Redesigning a minibinder against a Rosenbergiella RHS repeat protein

The target was an RHS repeat domain-containing protein from Rosenbergiella epipactidis, possibly a single domain of it. Its site lay across beta strands and their connecting loops, where aromatic and aliphatic side chains mingled with polar ones.

Target sequence: RYRSASNELNHFEYDAVGQLTTTRNGQGEVITREWDSRGRMIGLRNPNQQRYQFIWGADSQLIAQVGLDGVTTRHYYDAAGRARAQTFAHDH

Starting binder, a helical protein of 93 residues: ESALERALRKAGISEEELDEKIEELAEKAEEDERAREALEKLKEFFEEMRRGSSPPSRREIEEFIGAAAVLQSRHPDFSALEILDNLFFFAVR

Folding the sequences together gives this model.
Amino acid sequence: RYRSASNELNHFEYDAVGQLTTTRNGQGEVITREWDSRGRMIGLRNPNQQRYQFIWGADSQLIAQVGLDGVTTRHYYDAAGRARAQTFAHDH
Amino acid sequence: ESALERALRKAGISEEELDEKIEELAEKAEEDERAREALEKLKEFFEEMRRGSSPPSRREIEEFIGAAAVLQSRHPDFSALEILDNLFFFAVR
């Protein structure tokens, strides 16, 4: 469960349904994830405590993601579900 | 040293380990066009890191994270997320 090239150990923590919520490295840096009731990732928090957000459509298509500093990427899909366009907005 | 070589070295992950995981994801995504598109974005991210020595840009990181989220939602594989997290600690410096 642990891998180490020397003495460094990574620790992985899971929620009650087995979804990865926390990764810790040997230097105390942490990545955390949030999951919705359908098992889709809705948040990721980097080691600097900055959060990425993910917004899902009814068919589990990723329709938007909010990155750092409020930059939102919107994804558009055709009827077959293939990604066709992206738009970027900075909420400043 | 490429940005990918540096990230892999710092994470203690070989290129062989990364390639094996990518092949596993490709097999799981074989008949799922949405997952294949997401996987291609992940592969493109690694190829860009292989070509240059500069750290990935903020936009490149966001595209990588989004592609990983799509793959995970369609074909859950938490061992793949563990590998990606190890790279994430070092790729985004």

All structures were modeled, and every statement about binding is a prediction drawn from them, not a measurement. Each mutant was built on the best design so far and compared with it. Residues belong to the binder unless assigned to the target.

Mutant 1. Glu37Phe/Gly66Asn replaced a helix 3 glutamate hydrogen-bonded to the backbone of target Ala83 and a helix 4 glycine grazing target Phe54, Leu62 and Gln65. It scored below the starting design. Asn66 rested against target Leu62, but Phe37 made no lasting contact. Losing the hydrogen bond or crowding the glycine's space may have been responsible.

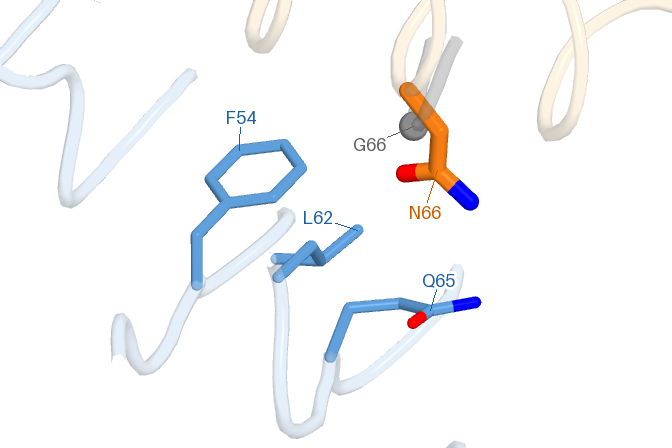
Gly66Asn beside target Phe54, Leu62 and Gln65, with the old side chain gray, the new one orange and target residues blue. In every panel, a dashed line is a polar contact in that particular model; the description keeps to bonds found in a majority of the models.

Mutant 2. Glu62Lys/Phe89Ile altered helix 4, where Glu62 met target Tyr52, Gln65 and Leu68, and helix 5, where Phe89 lay across target Thr23, Asn25, Glu29, Val30, Ile31 and Pro47. The predicted loss was large, and the binder could not be placed reliably. Isoleucine probably could not cover the ring's broad footprint, though the charge reversal may also have mattered.

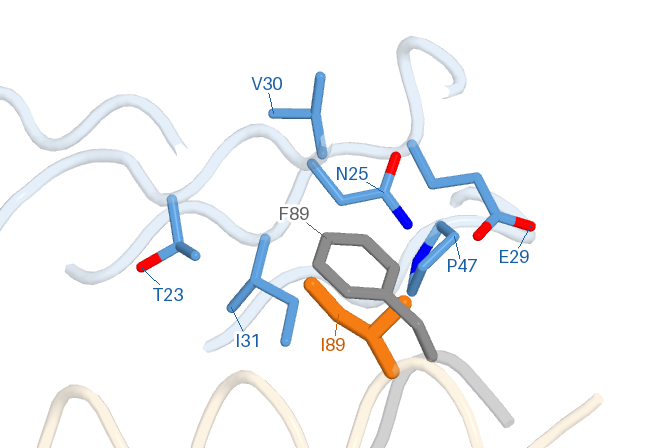
Phe89Ile with target Thr23, Asn25, Glu29, Val30, Ile31 and Pro47.

Mutant 3. Glu33Pro/Glu82Asp changed a helix 3 contact with target Arg82 and a helix 5 glutamate that leaned on target Phe12 and hydrogen-bonded to target Tyr14. This was a poorer predicted binder. Pro33 lost its contact and may have strained the helix, while the shorter Asp82 kept Phe12 but apparently could not reach Tyr14.

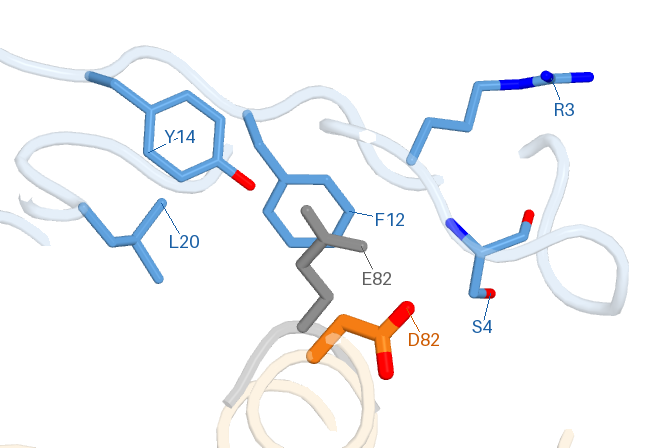
Glu82Asp near target Phe12, Tyr14 and Leu20.

Mutant 4. In Gln72Met/Ser79Glu, the helix 4 glutamine had rested on target Trp35, while the helix 5 serine had no stable partner. The mutant was predicted to bind more tightly and became the best design so far. Met72 only brushed target Trp35 and Met41, and Glu79 made no lasting contact. The benefit may have been indirect, since Arg74 gained a hydrogen bond to the backbone of target Ser60.

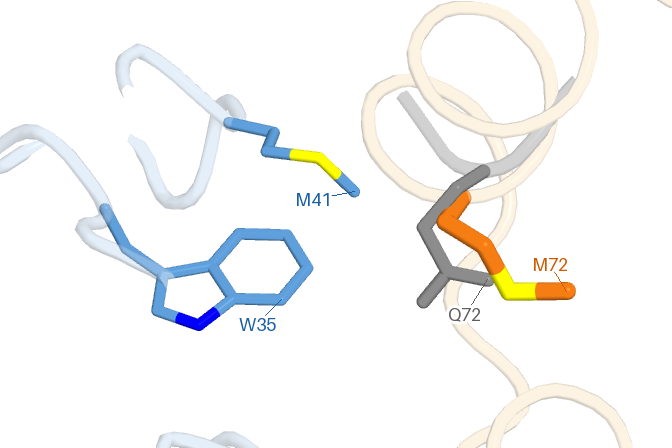
Gln72Met beside target Trp35 and Met41.

Mutant 5. Lys21Tyr/Phe78Pro replaced a noncontacting helix 2 lysine and a ring early in helix 5 that lay against target Gln19, Leu20 and Trp35. A predicted gain followed, and both replacements were kept. Tyr21 stayed off the target and Pro78 merely grazed target Tyr14 and Gly18, but Val92 now engaged target Ile31, Leu44 and Asn46. Proline often suits a helix's first turn and perhaps helped reseat this one.

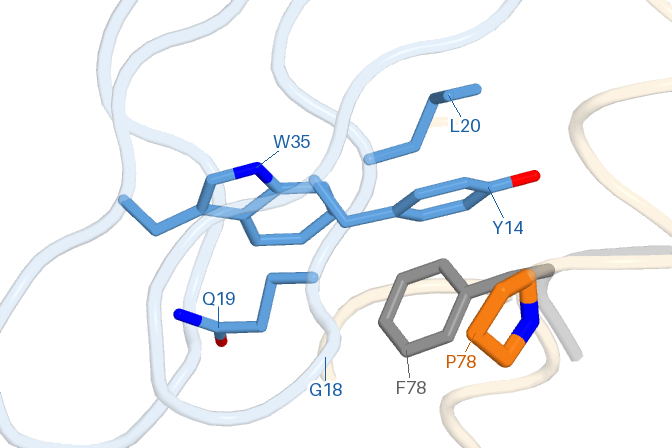
Phe78Pro with target Tyr14, Gly18, Gln19, Leu20 and Trp35.

Mutant 6. Glu17Arg/Glu62Arg reversed two charges, one away from the interface on helix 2 and one at a residue whose backbone hydrogen-bonded to target Gln65. It scored far below the best design so far. Arg62 preserved that bond and Arg17 remained out of contact. Ala69 slipped off target Met41, but the contacts hardly explained so large a drop.

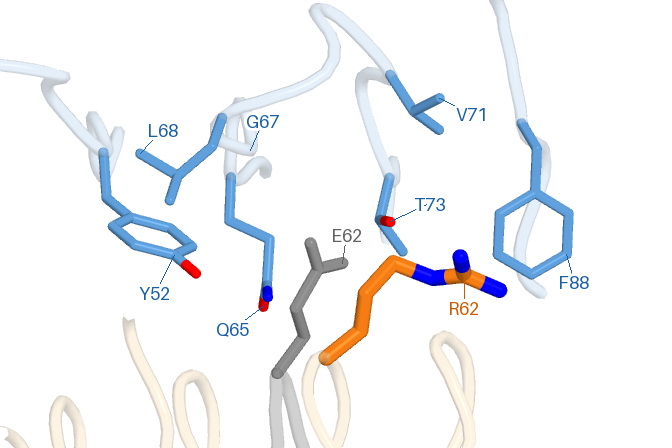
Glu62Arg near target Tyr52, Gln65 and Leu68.

Mutant 7. Glu37Gln/Asp85Gln neutralized two acids. Glu37 had no steady partner at this stage, whereas Asp85, in helix 5, hydrogen-bonded to target Thr23 and formed a salt bridge with target Arg33. By the model, the mutant was much less likely to bind, and no trustworthy arrangement emerged. Removing the charge that paired with the arginine was a plausible cause.

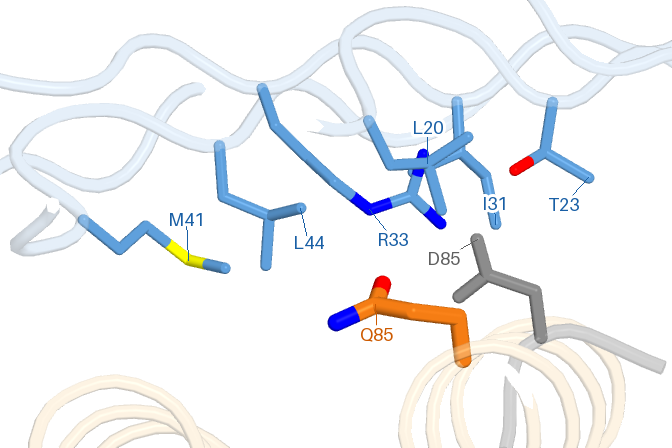
Asp85Gln with target Thr23, Ile31 and Arg33.

Mutant 8. Glu82Asp/Arg93Leu shortened the acid bonded to target Tyr14 and replaced the terminal arginine, which was salt-bridged to target Glu29. Predicted binding was far weaker. Asp82 traded Tyr14 for target Asn10, Leu93 only skimmed target Asn46 and Asn48, and Phe89 and Val92 lost some packing. The two polar links may have held helix 5 in position.

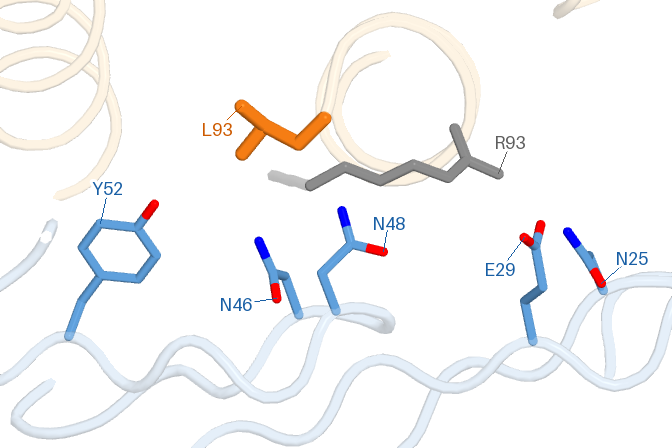
Arg93Leu near target Glu29, Asn46 and Asn48.

Mutant 9. Val70Thr/Met72Gln made helix 4 more polar where valine sat against target Trp56 and Leu62 and methionine brushed target Trp35. The result was a predicted loss. Gln72 brushed Trp35 much as methionine had, but Thr70 loosened from both partners, suggesting that a hydroxyl suited this greasy patch less than a methyl.

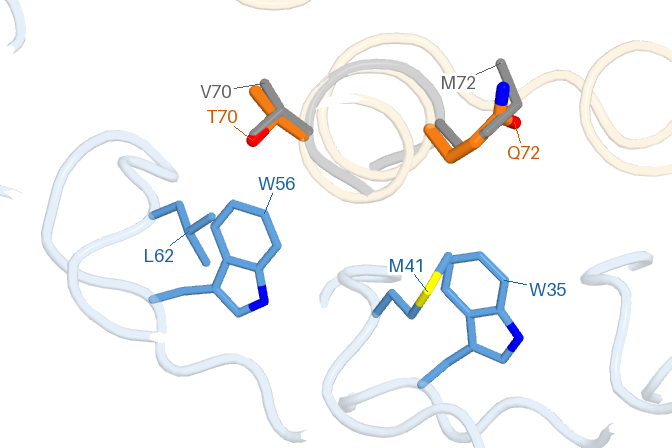
Val70Thr/Met72Gln with target Trp35, Met41, Trp56 and Leu62.

Mutant 10. Glu33Leu/Arg34Gln changed neighbors on helix 3, the glutamate by now without a steady contact and the arginine resting on target Tyr77. The pair scored above the best design so far and was carried forward. Leu33 settled against target Gly81 and Arg82, Gln34 touched target Gln61 as well as Tyr77, and Glu37 regained its bond to target Ala83. These uncharged side chains probably seated the helix more closely.

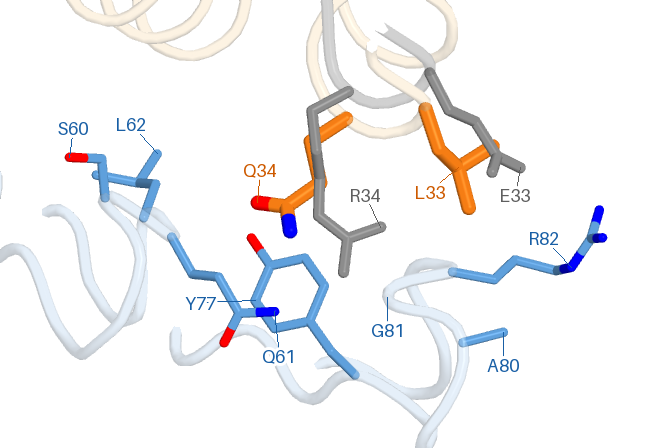
Glu33Leu/Arg34Gln with target Gln61, Tyr77, Gly81 and Arg82.

Mutant 11. Arg74Lys/Ile83Val replaced the helix 4 arginine hydrogen-bonded to the backbone of target Asp59 and Ser60, along with a noncontacting helix 5 isoleucine. It was a much poorer predicted binder. Lys74 lost both bonds, suggesting that charge alone could not substitute for arginine's reach and multiple donors. Val83 stayed off the target but might have weakened the binder's own packing.

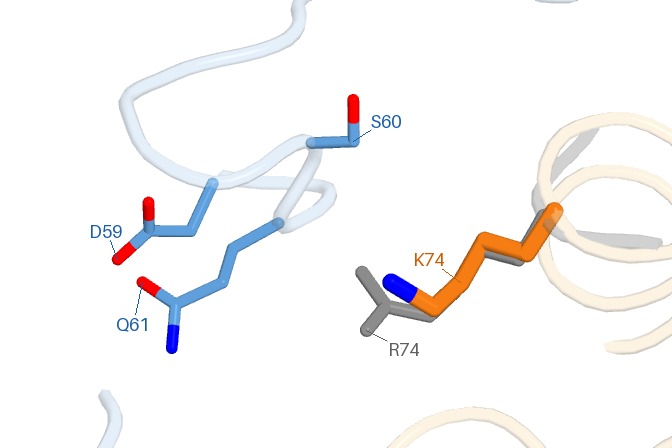
Arg74Lys beside target Asp59, Ser60 and Gln61.

Mutant 12. Arg59Lys/Val92Ala changed a helix 4 residue grazing target Phe88 and the helix 5 valine that met target Ile31, Leu44 and Asn46. The model rated it less likely to bind. Neither new residue held a contact, and alanine was presumably too small to cover the valine's hydrophobic patch.

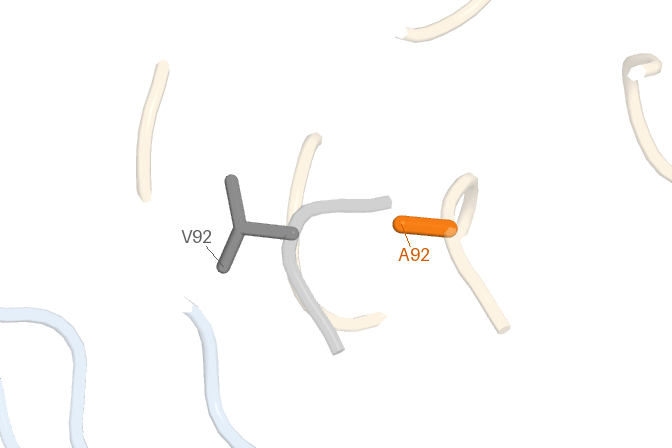
Val92Ala, with the old binder overlaid on the new pose and no target residue near enough to draw.

Mutant 13. Glu82Tyr/Ala91Met enlarged two helix 5 residues, the glutamate contacting target Phe12 and Tyr14 and an alanine just touching target Tyr52. A large predicted loss resulted. Tyr82 kept Phe12 without bonding to Tyr14, Met91 found no partner, and Val92 lost its packing. The added bulk may have displaced the helix.

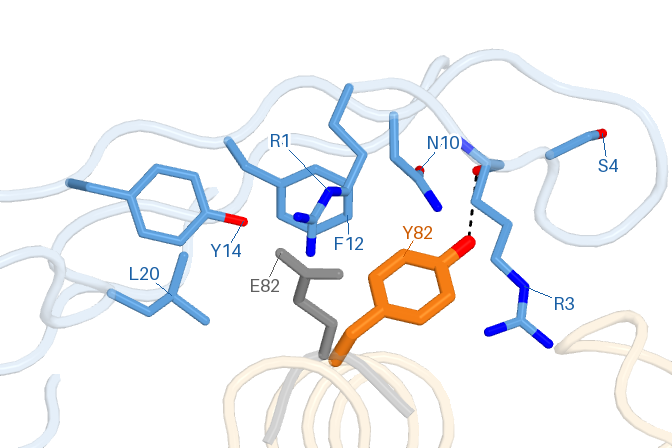
Glu82Tyr near target Asn10, Phe12 and Tyr14.

Mutant 14. Glu37Ile/Phe89Tyr replaced the glutamate contacting target Arg82 and Ala83 and added a hydroxyl to the ring spanning target Thr23 to Pro47. It was predicted to bind more weakly. Tyr89 hydrogen-bonded to the backbone of target Thr23, Glu29 and Val30 but stopped packing against Val30 and Pro47, while Ile37 lost the Ala83 bond. The new bonds apparently did not repay these losses.

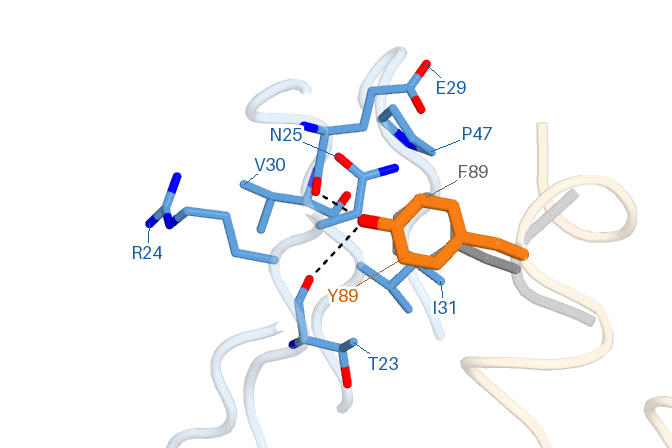
Phe89Tyr with target Thr23, Glu29, Val30 and Pro47.

Mutant 15. Leu81Phe/Arg93Tyr put rings in place of a helix 5 leucine nestled against target Leu20, Arg33 and Trp35, and of the arginine paired with target Glu29. The mutant scored far below the best design so far. Phe81 only grazed Leu20, perhaps being too bulky for the niche. Tyr93 lay on target Pro47 with no salt bridge, and Val92 disengaged.

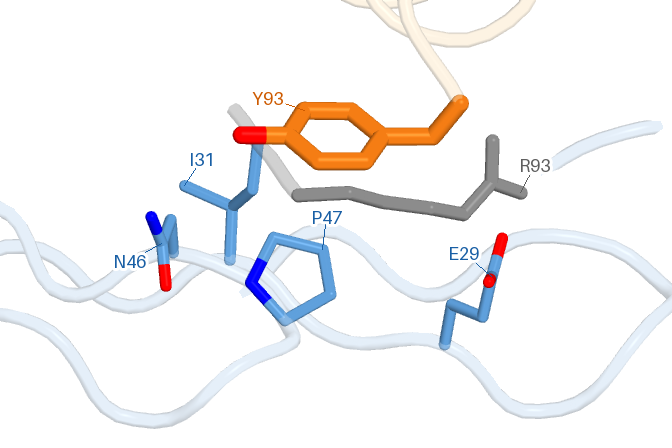
Arg93Tyr near target Glu29 and Pro47, with the old binder overlaid on the new pose.

Mutant 16. Glu23Arg/Asp85Leu changed a noncontacting helix 2 residue and the aspartate bonded to target Thr23 and Arg33. Predicted binding weakened. Arg23 stayed clear of the target, while Leu85 lay against target Ile31 and Leu44 in a shifted pose. Hydrophobic contact seemed to make up only partly for the missing polar pairing.

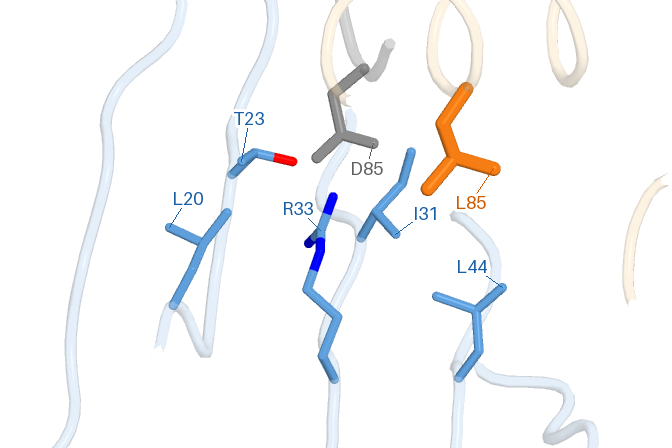
Asp85Leu with target Thr23, Ile31, Arg33 and Leu44.

The best design overall was mutant 10, combining Lys21Tyr/Glu33Leu/Arg34Gln/Gln72Met/Phe78Pro/Ser79Glu. It scored far above the starting design and had a confidently modeled interface.

Final sequence: ESALERALRKAGISEEELDEYIEELAEKAEEDLQAREALEKLKEFFEEMRRGSSPPSRREIEEFIGAAAVLMSRHPDPEALEILDNLFFFAVR

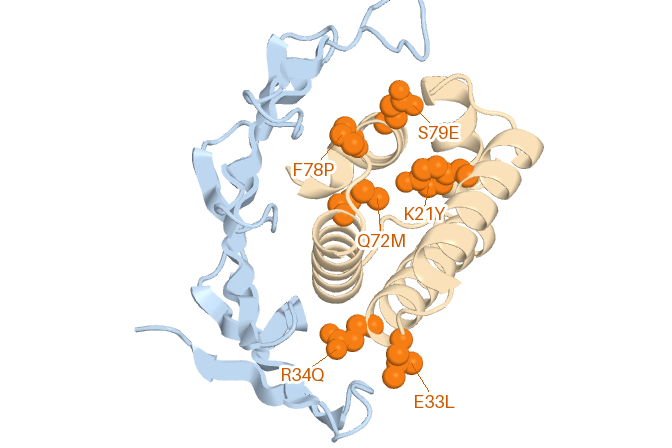
The final complex, with the target pale blue, the binder pale orange and side chains that differ from the start as orange spheres.

Because replacements came in pairs, single-position preferences remained inferences. On helix 5, the predictions favored compact hydrophobic Leu81 and Val92, and the flat ring of Phe89. They also favored three polar anchors: Glu82 reaching target Tyr14, Asp85 pairing with target Arg33, and Arg93, just past the helix, pairing with target Glu29.

On helix 4, they favored nonpolar Val70 against target Trp56 and Leu62 and arginine at 74 for backbone hydrogen bonds, with Ile65 and Ala69 covering target Phe54 untested. Helix 3 fared best with uncharged Leu33 and Gln34 beside hydrogen-bonding Glu37. The changes to avoid, by the model, were a positive charge at 62, extra bulk at 81 or 82, a smaller side chain at 82, 89 or 92, and removal of either salt bridge.